# Recognizing a strand edge on a Caldisphaera protease

An exposed β-strand flanked by helices poses a double chemical problem. A partner must replace the water around its backbone with hydrogen bonds while fitting the nonpolar side chains on either side. Here the target is a putative metal-dependent protease of the PAD1/JAB1 superfamily from Caldisphaera, and the partner is a 75-residue minibinder. All structures and binding changes described are computational predictions, not observations.

Target sequence: MKIVLGNLSIFLNLLLKFEEESAGLLIGSTKDDIIYPIIAMPVENVLKSRVEFLANPYDMVVGHMVAENYKLSVVSLYHTHPYGMPIPSNKDINGMKMWPIPWIIISRKGIRAWILKEDDKPIELELS

Starting binder: RPLVLLFVQDPDGDLLVIAKNPFGDPDDPDTAITDDDVDAVVDFLVEDLGIDPDNIFVNEEDLGQGILPIRIRQN

Modelled complex:
Amino acid sequence: MKIVLGNLSIFLNLLLKFEEESAGLLIGSTKDDIIYPIIAMPVENVLKSRVEFLANPYDMVVGHMVAENYKLSVVSLYHTHPYGMPIPSNKDINGMKMWPIPWIIISRKGIRAWILKEDDKPIELELS
Amino acid sequence: RPLVLLFVQDPDGDLLVIAKNPFGDPDDPDTAITDDDVDAVVDFLVEDLGIDPDNIFVNEEDLGQGILPIRIRQN
Repeated sequence: MKIVLGNLSIFLNLLLKFEEESAGLLIGSTKDDIIYPIIAMPVENVLKSRVEFLANPYDMVVGHMVAENYKLSVVSLYHTHPYGMPIPSNKDINGMKMWPIPWIIISRKGIRAWILKEDDKPIELELS
Repeated sequence: RPLVLLFVQDPDGDLLVIAKNPFGDPDDPDTAITDDDVDAVVDFLVEDLGIDPDNIFVNEEDLGQGILPIRIRQN
């Protein structure tokens, strides 16, 4: 499984302007085990007092509505670690159990993609 | 009233931003994007994301439909 960000990486890096964690949805398609995000849709982080990302259920509904209007699907979640590493925290792993699709984590040290395996171990995905 | 921002990659390498009322209805003027909404979105792009205003091109033709396309030129 591989993710091809293209020019969306430019937008994702702009999110590092915020000192607080930013989060959102990637909307696109999947073909032959390759994920092609087309749209990034920022969402509110409802757990602002924590480092944990947890997408608001209302935002997930809106994200799926937007995806369906464009004949696409929600293919990934993203969030930033403005002052950390682009790797999942324990809180991120808990969120990945709820939303077991690829997660993209952006930091000043890079952008990396992760998926949770059956033993709750995050495995890095190829990202270009 | 609630606007989402969609950051869409363009084949030409620019970034397209669509501000959208996801419940927008051209028959319901309460779902239209207002001039104050336009100012707020542009201010977010410039002030919060740091995008050069000279690279921002706004299309206001579809505000009544709850759609505000904005093109951001990449070098």

The binder's first strand pairs with the target strand through backbone hydrogen bonds, from binder Phe7 to target Ala40 and from binder Gln9 to target Ile38. The binder's helix lies against target Phe18. Each candidate is made from, and compared with, the best design so far, called the parent.

## L6W+Q9R+Q74T

The predicted affinity of this variant, set against the parent, comes out behind. Binder Trp6 keeps the leucine's contacts with target Ile39, Met41 and Val66 and adds Tyr70, while binder Thr74 settles against target Ile10. Binder Gln9 had hydrogen-bonded to the backbone of target Leu5, Asn7 and Pro37; the longer arginine keeps Pro37 but trades the others for Val4. That rearrangement may outweigh the added packing, though no substitution is isolated.

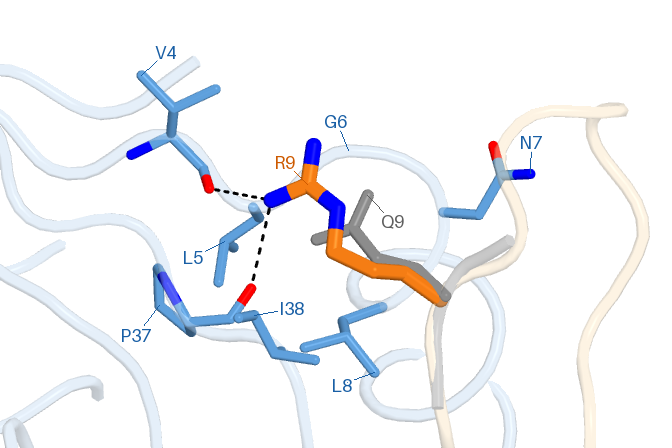
Q9R beside target Leu5, Asn7 and Pro37, with the old side chain gray, the new one orange and target residues blue. These views use one predicted model apiece and draw its polar contacts as dashes; some don't hold up in repeat predictions, and the text doesn't count them.

## G13Q+D48F+L49Q

Introduced into the binder, these substitutions severely compromise the computed affinity. In the binder's helix, Phe48 extends the aspartate's contact with target Phe18 to Leu14 and Leu15, but Gln49 leaves Phe18 for Lys17. On the second strand, binder Gln13 loses the glycine's faint contact with target Asn7. Giving up a nonpolar leucine or a compact glycine could each be costly.

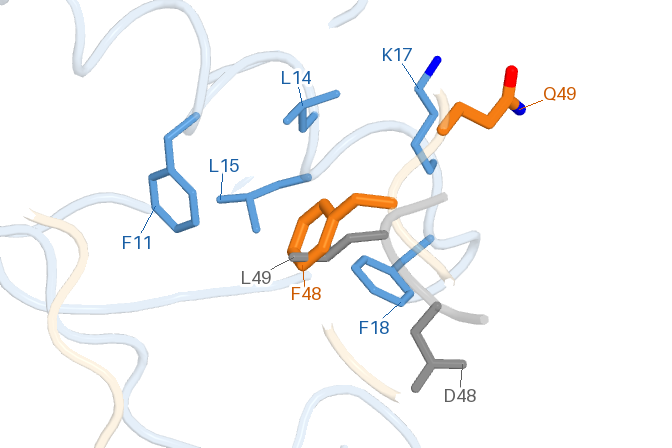
D48F+L49Q near target Leu14, Leu15, Lys17 and Phe18, with the old binder laid onto the new pose.

## F7L+V8M

Predicted binding with F7L+V8M worsens sharply. Binder Leu7 still meets target Phe11 and Pro42, and binder Met8 still meets target Ile39. Nearby, however, binder Gln9 loses its hydrogen bonds to target Leu5 and Pro37. The new side chains may seat the strand differently, disturbing a polar neighbor.

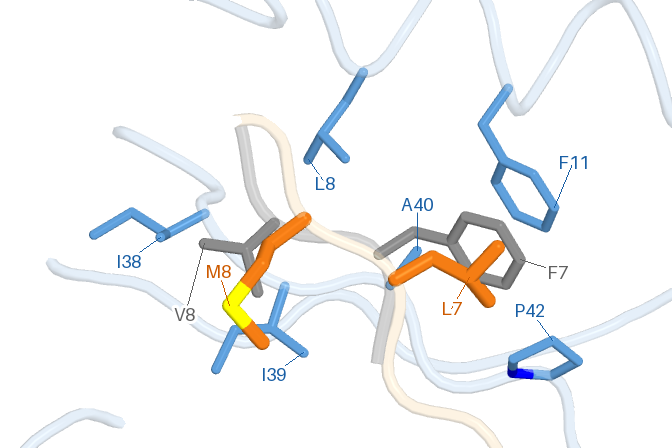
F7L+V8M among target Phe11, Ile39, Ala40 and Pro42.

## F7D

This substitution pushes modelled binding steeply downward. No reliable pose emerges, so the new contacts are unknown. Binder Phe7 packs against target Phe11 and Pro42, and a carboxylate there would plausibly shed water without finding a compensating partner.

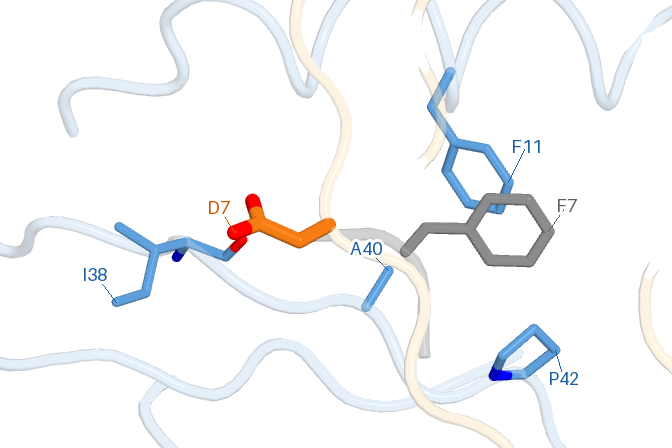
F7D with target Phe11, Ala40 and Pro42.

## L6F+L49E

Set against the parent, this variant comes out far behind in predicted affinity, and its placement is uncertain. Both binder leucines had nonpolar partners: target Ile39, Met41 and Val66 for Leu6, and target Phe18 for Leu49. A rigid ring may fit the former poorly, or a charge may be unwelcome beside the latter.

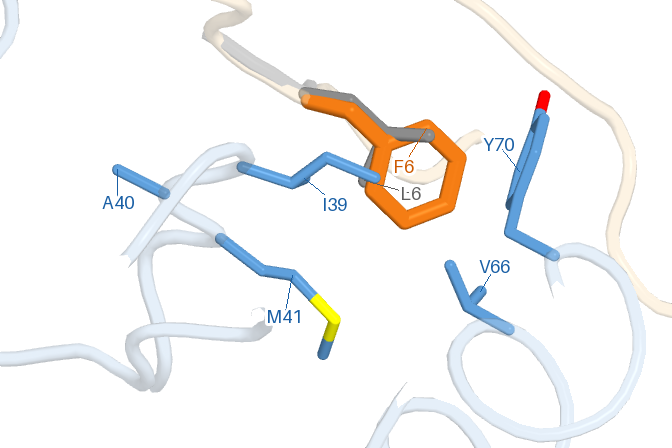
L6F with target Ile39, Met41 and Val66.

## L6V+Q9W

Together, these substitutions leave the expected affinity badly compromised, again without a trustworthy pose. Valine shortens binder position 6, perhaps leaving its nonpolar pocket underfilled. Tryptophan at binder position 9 replaces a slender amide with a bulky ring unlikely to reproduce its bonds to the target backbone.

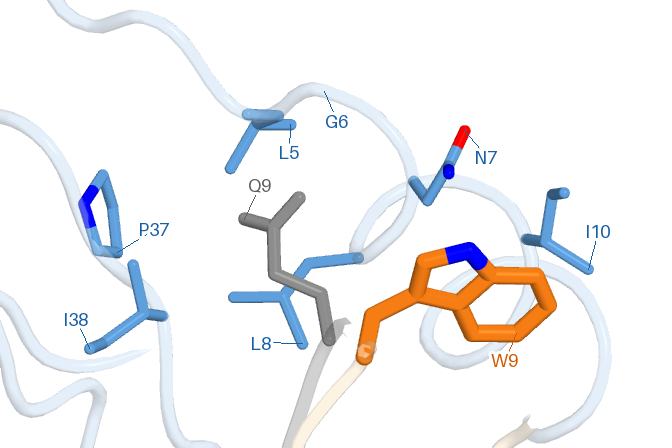
L6V+Q9W at position 9, with target Leu5, Asn7 and Pro37.

## V4M+F7L

Computed binding with V4M+F7L worsens greatly. Binder Met4 reaches beyond target Met41 to Val66, and binder Leu7 retains the phenylalanine's partners. Meanwhile, binder Pro22 and Phe23 lose contact with Val62 and Met65, respectively, on the target helix. Methionine may displace that binder loop, or leucine may cover target Phe11 less well than a ring does.

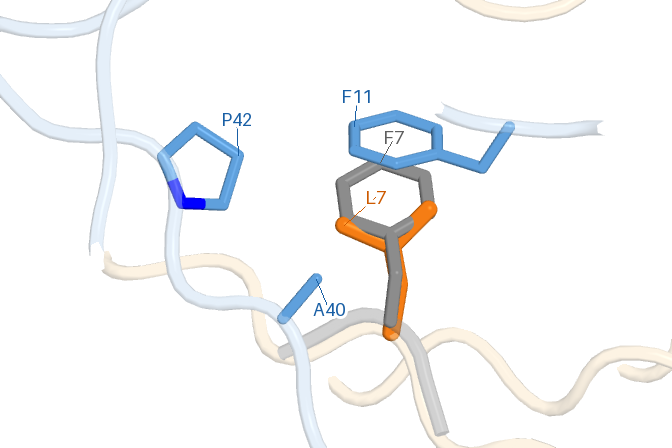
F7L beside target Phe11, Ala40 and Pro42.

## P2K

P2K moves predicted binding upward, and this candidate becomes the parent. Neither proline nor lysine, in the binder's opening loop, holds a steady contact with the target. The substitution adds positive charge and backbone freedom, but the contacts do not explain the gain.

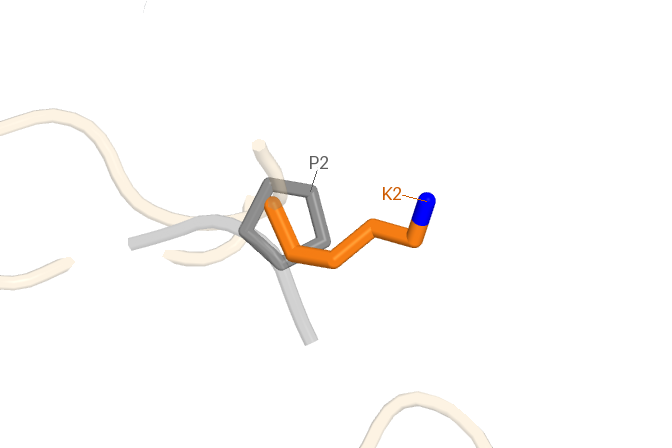
P2K, with no target residue close enough to be drawn.

## K2P+Q9R

The modelled affinity of this variant falls behind the parent's. The restored binder Pro2 only grazes target Tyr58. Binder Arg9 again bonds to target Val4 and Pro37, giving up the glutamine's bond to Leu5. Because the favorable lysine is removed too, the loss cannot be assigned to arginine alone.

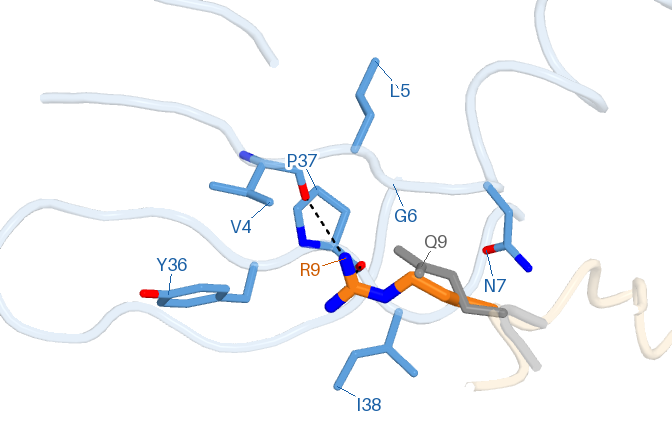
Q9R beside target Val4, Leu5, Pro37 and Ile38.

## L5E+F7L

Introduced into the parent, this pair heavily compromises predicted affinity, and no dependable pose is found. Binder Leu5 had lightly brushed target Ala40, Met41 and Pro42, so glutamate brings charge toward a nonpolar stretch. F7L accompanies another large loss, which casts suspicion on it without isolating it.

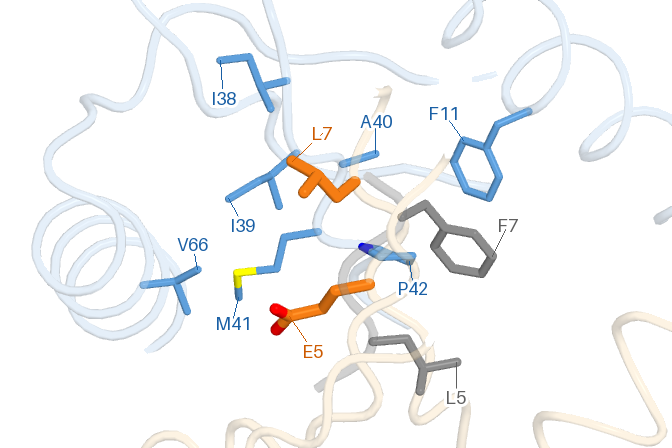
L5E+F7L with target Phe11, Ala40, Met41 and Pro42.

## Q9D

Expected binding with Q9D worsens. Binder Asp9 keeps the strand pairing with target Ile38 and hydrogen-bonds to target Asn7, but loses the bonds to Leu5 and Pro37. Aspartate is shorter than glutamine and, when ionized, cannot donate a side-chain hydrogen bond, which probably leaves backbone carbonyls unserved.

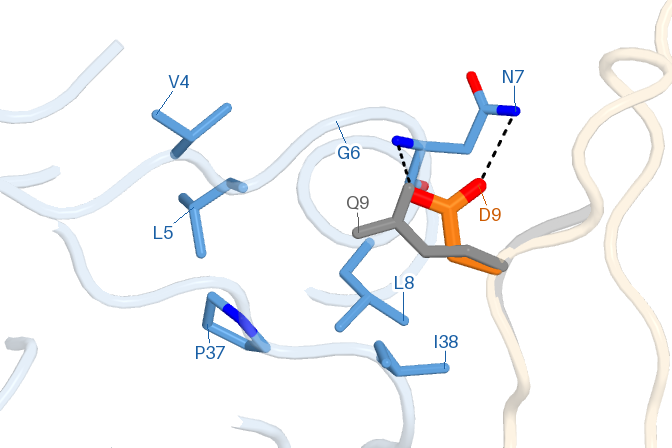
Q9D among target Leu5, Asn7, Pro37 and Ile38.

## V4I+K20F+F23E

These substitutions push computed binding upward and are carried forward. Binder Ile4 adds target Val62 to its Met41 contact. Binder Phe20 packs against target Val66, whereas lysine merely skimmed Asn69 and Tyr70. Binder Glu23 exchanges packing on target Met65 for a hydrogen bond to Tyr58.

Binder Lys2 now forms salt bridges with target Glu44 and Asp59, although binder Asp10 loses a backbone bond to target Asn7. Better nonpolar coverage of the target helix, with polar pairing at its rim, is a plausible shared explanation.

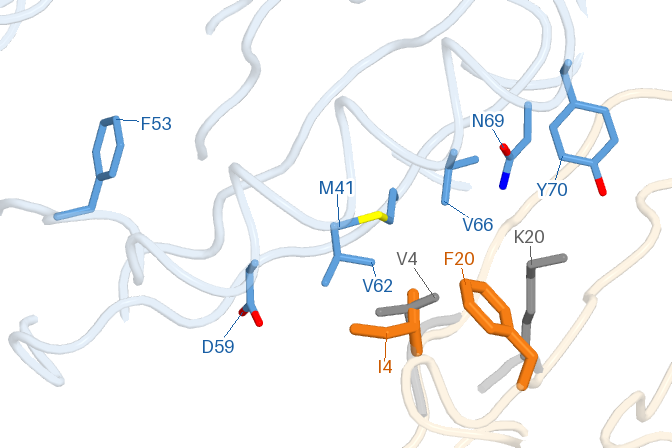
V4I+K20F near target Met41, Val62 and Val66.

## F7Y+F20G+F44M

Against the new parent, this variant comes out behind in predicted affinity. Binder Tyr7 preserves the contacts with target Phe11 and Pro42. Binder Gly20 relinquishes target Val66, and binder Met44 relinquishes target Phe18. Lost packing, glycine's flexibility within a strand, or the added hydroxyl could each contribute.

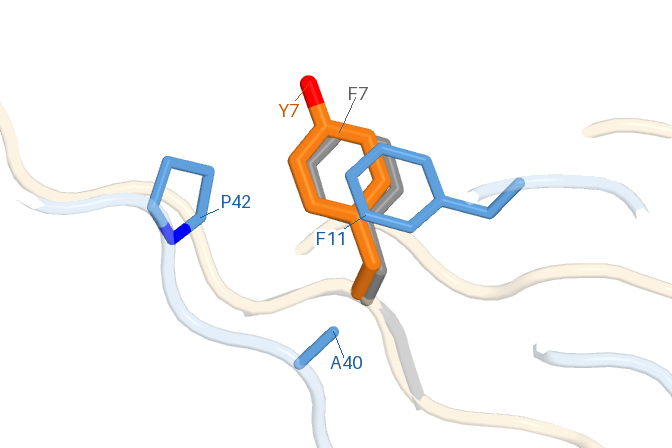
F7Y beside target Phe11, Ala40 and Pro42.

## Q9N+F44K

With these substitutions, the modelled affinity is compromised. Binder Asn9 retains bonds to target Leu5 and Asn7 but not Pro37, consistent with an amide that falls short. Binder Lys44 loses the ring's contact with target Phe18, and the salt bridge from binder Lys2 to target Glu44 also disappears.

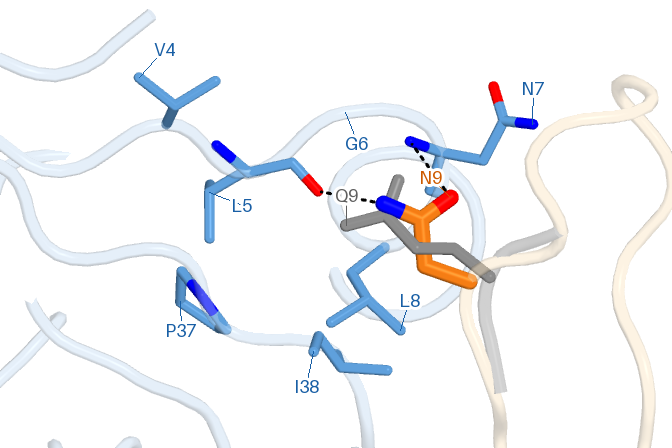
Q9N among target Leu5, Asn7, Pro37 and Ile38.

## L6F+Q9M+F44Y

Predicted binding with this combination worsens sharply. Binder Phe6 and Tyr44 keep their predecessors' partners, though binder Phe20 leaves target Val66. Binder Met9 simply rests against target Asn7, losing the side-chain hydrogen bonds and the strand pairing with Ile38. Methionine approximates glutamine's size without its polarity, making it a likely contributor.

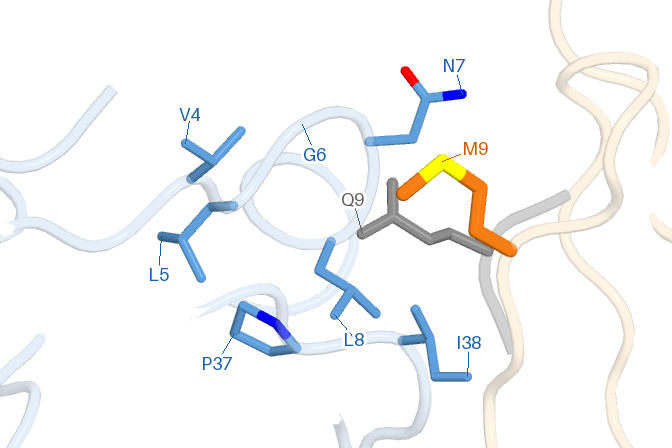
Q9M with target Leu5, Asn7, Pro37 and Ile38.

## V46T+I56V

This pair moves expected binding upward, giving a new parent. Binder position 46 lies in the helix and position 56 in the third strand, and neither has steady target contacts before or after. An effect on the binder's own fold is conceivable, but the interface offers no explanation.

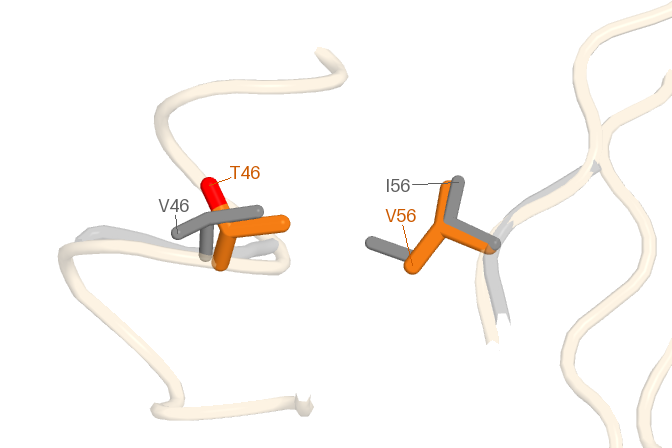
V46T+I56V, with no target residue near enough to be drawn.

## F44M

The predicted affinity of F44M comes out about even, and the parent is retained. Binder Met44 loses the phenylalanine's contact with target Phe18, so that contact appears dispensable here. This suggests that the earlier F7Y+F20G+F44M loss arises mainly from its other substitutions.

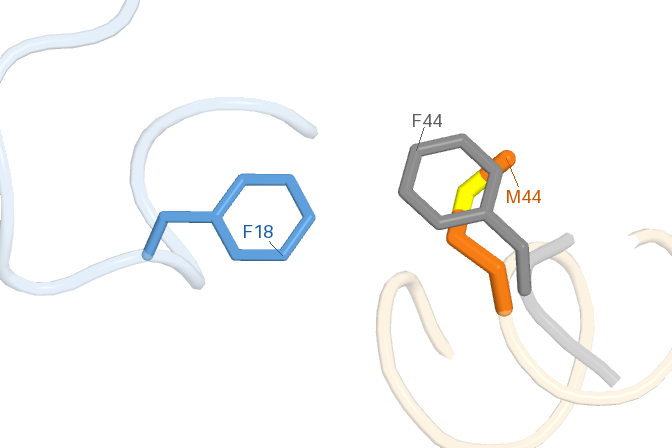
F44M near target Phe18.

## What the target asks of a binder

The best design carries P2K+V4I+K20F+F23E+V46T+I56V. It has a confidently modelled interface and is predicted to bind far better than the starting binder.

Final binder: RKLILLFVQDPDGDLLVIAFNPEGDPDDPDTAITDDDVDAVVDFLTEDLGIDPDNVFVNEEDLGQGILPIRIRQN

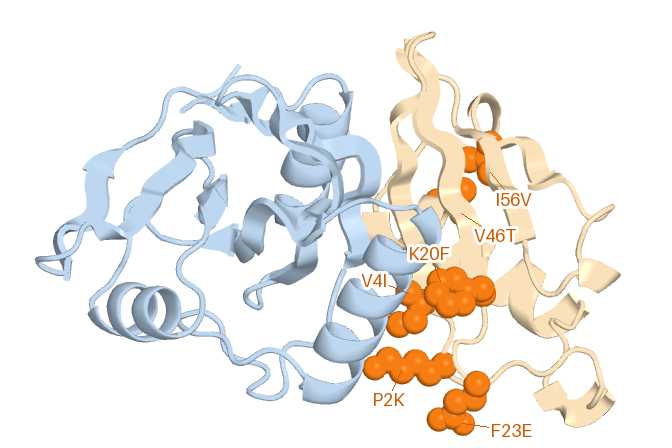
The final complex, with the target pale blue, the binder pale orange and side chains that differ from the start as orange spheres.

The predictions favor a binder strand paired with target Ile38 and Ala40, keeping Leu6, Phe7 and Gln9. Leu6 supplies a medium-sized aliphatic group to target Ile39, Met41 and Val66. Phe7 presents a nonpolar ring to target Phe11 and Pro42. Gln9 offers an amide long enough to reach the backbone of target Leu5, Asn7 and Pro37. Every candidate altering these positions fares worse, although only F7D and Q9D are tested alone.

Around this core, the predictions favor nonpolar Ile4 and Phe20 against the target helix at Val62 and Val66, together with Glu23 beside target Tyr58, and Lys2 near target Glu44 and Asp59. They also support keeping binder Leu49 against target Leu14 and Phe18, while binder position 44 tolerates methionine. Thr46 and Val56 are favored as a pair for reasons the contacts do not reveal.

The changes to avoid, on this evidence, are charge against the nonpolar patches, replacement of the glutamine amide, and added bulk that reaches new residues at the expense of established contacts.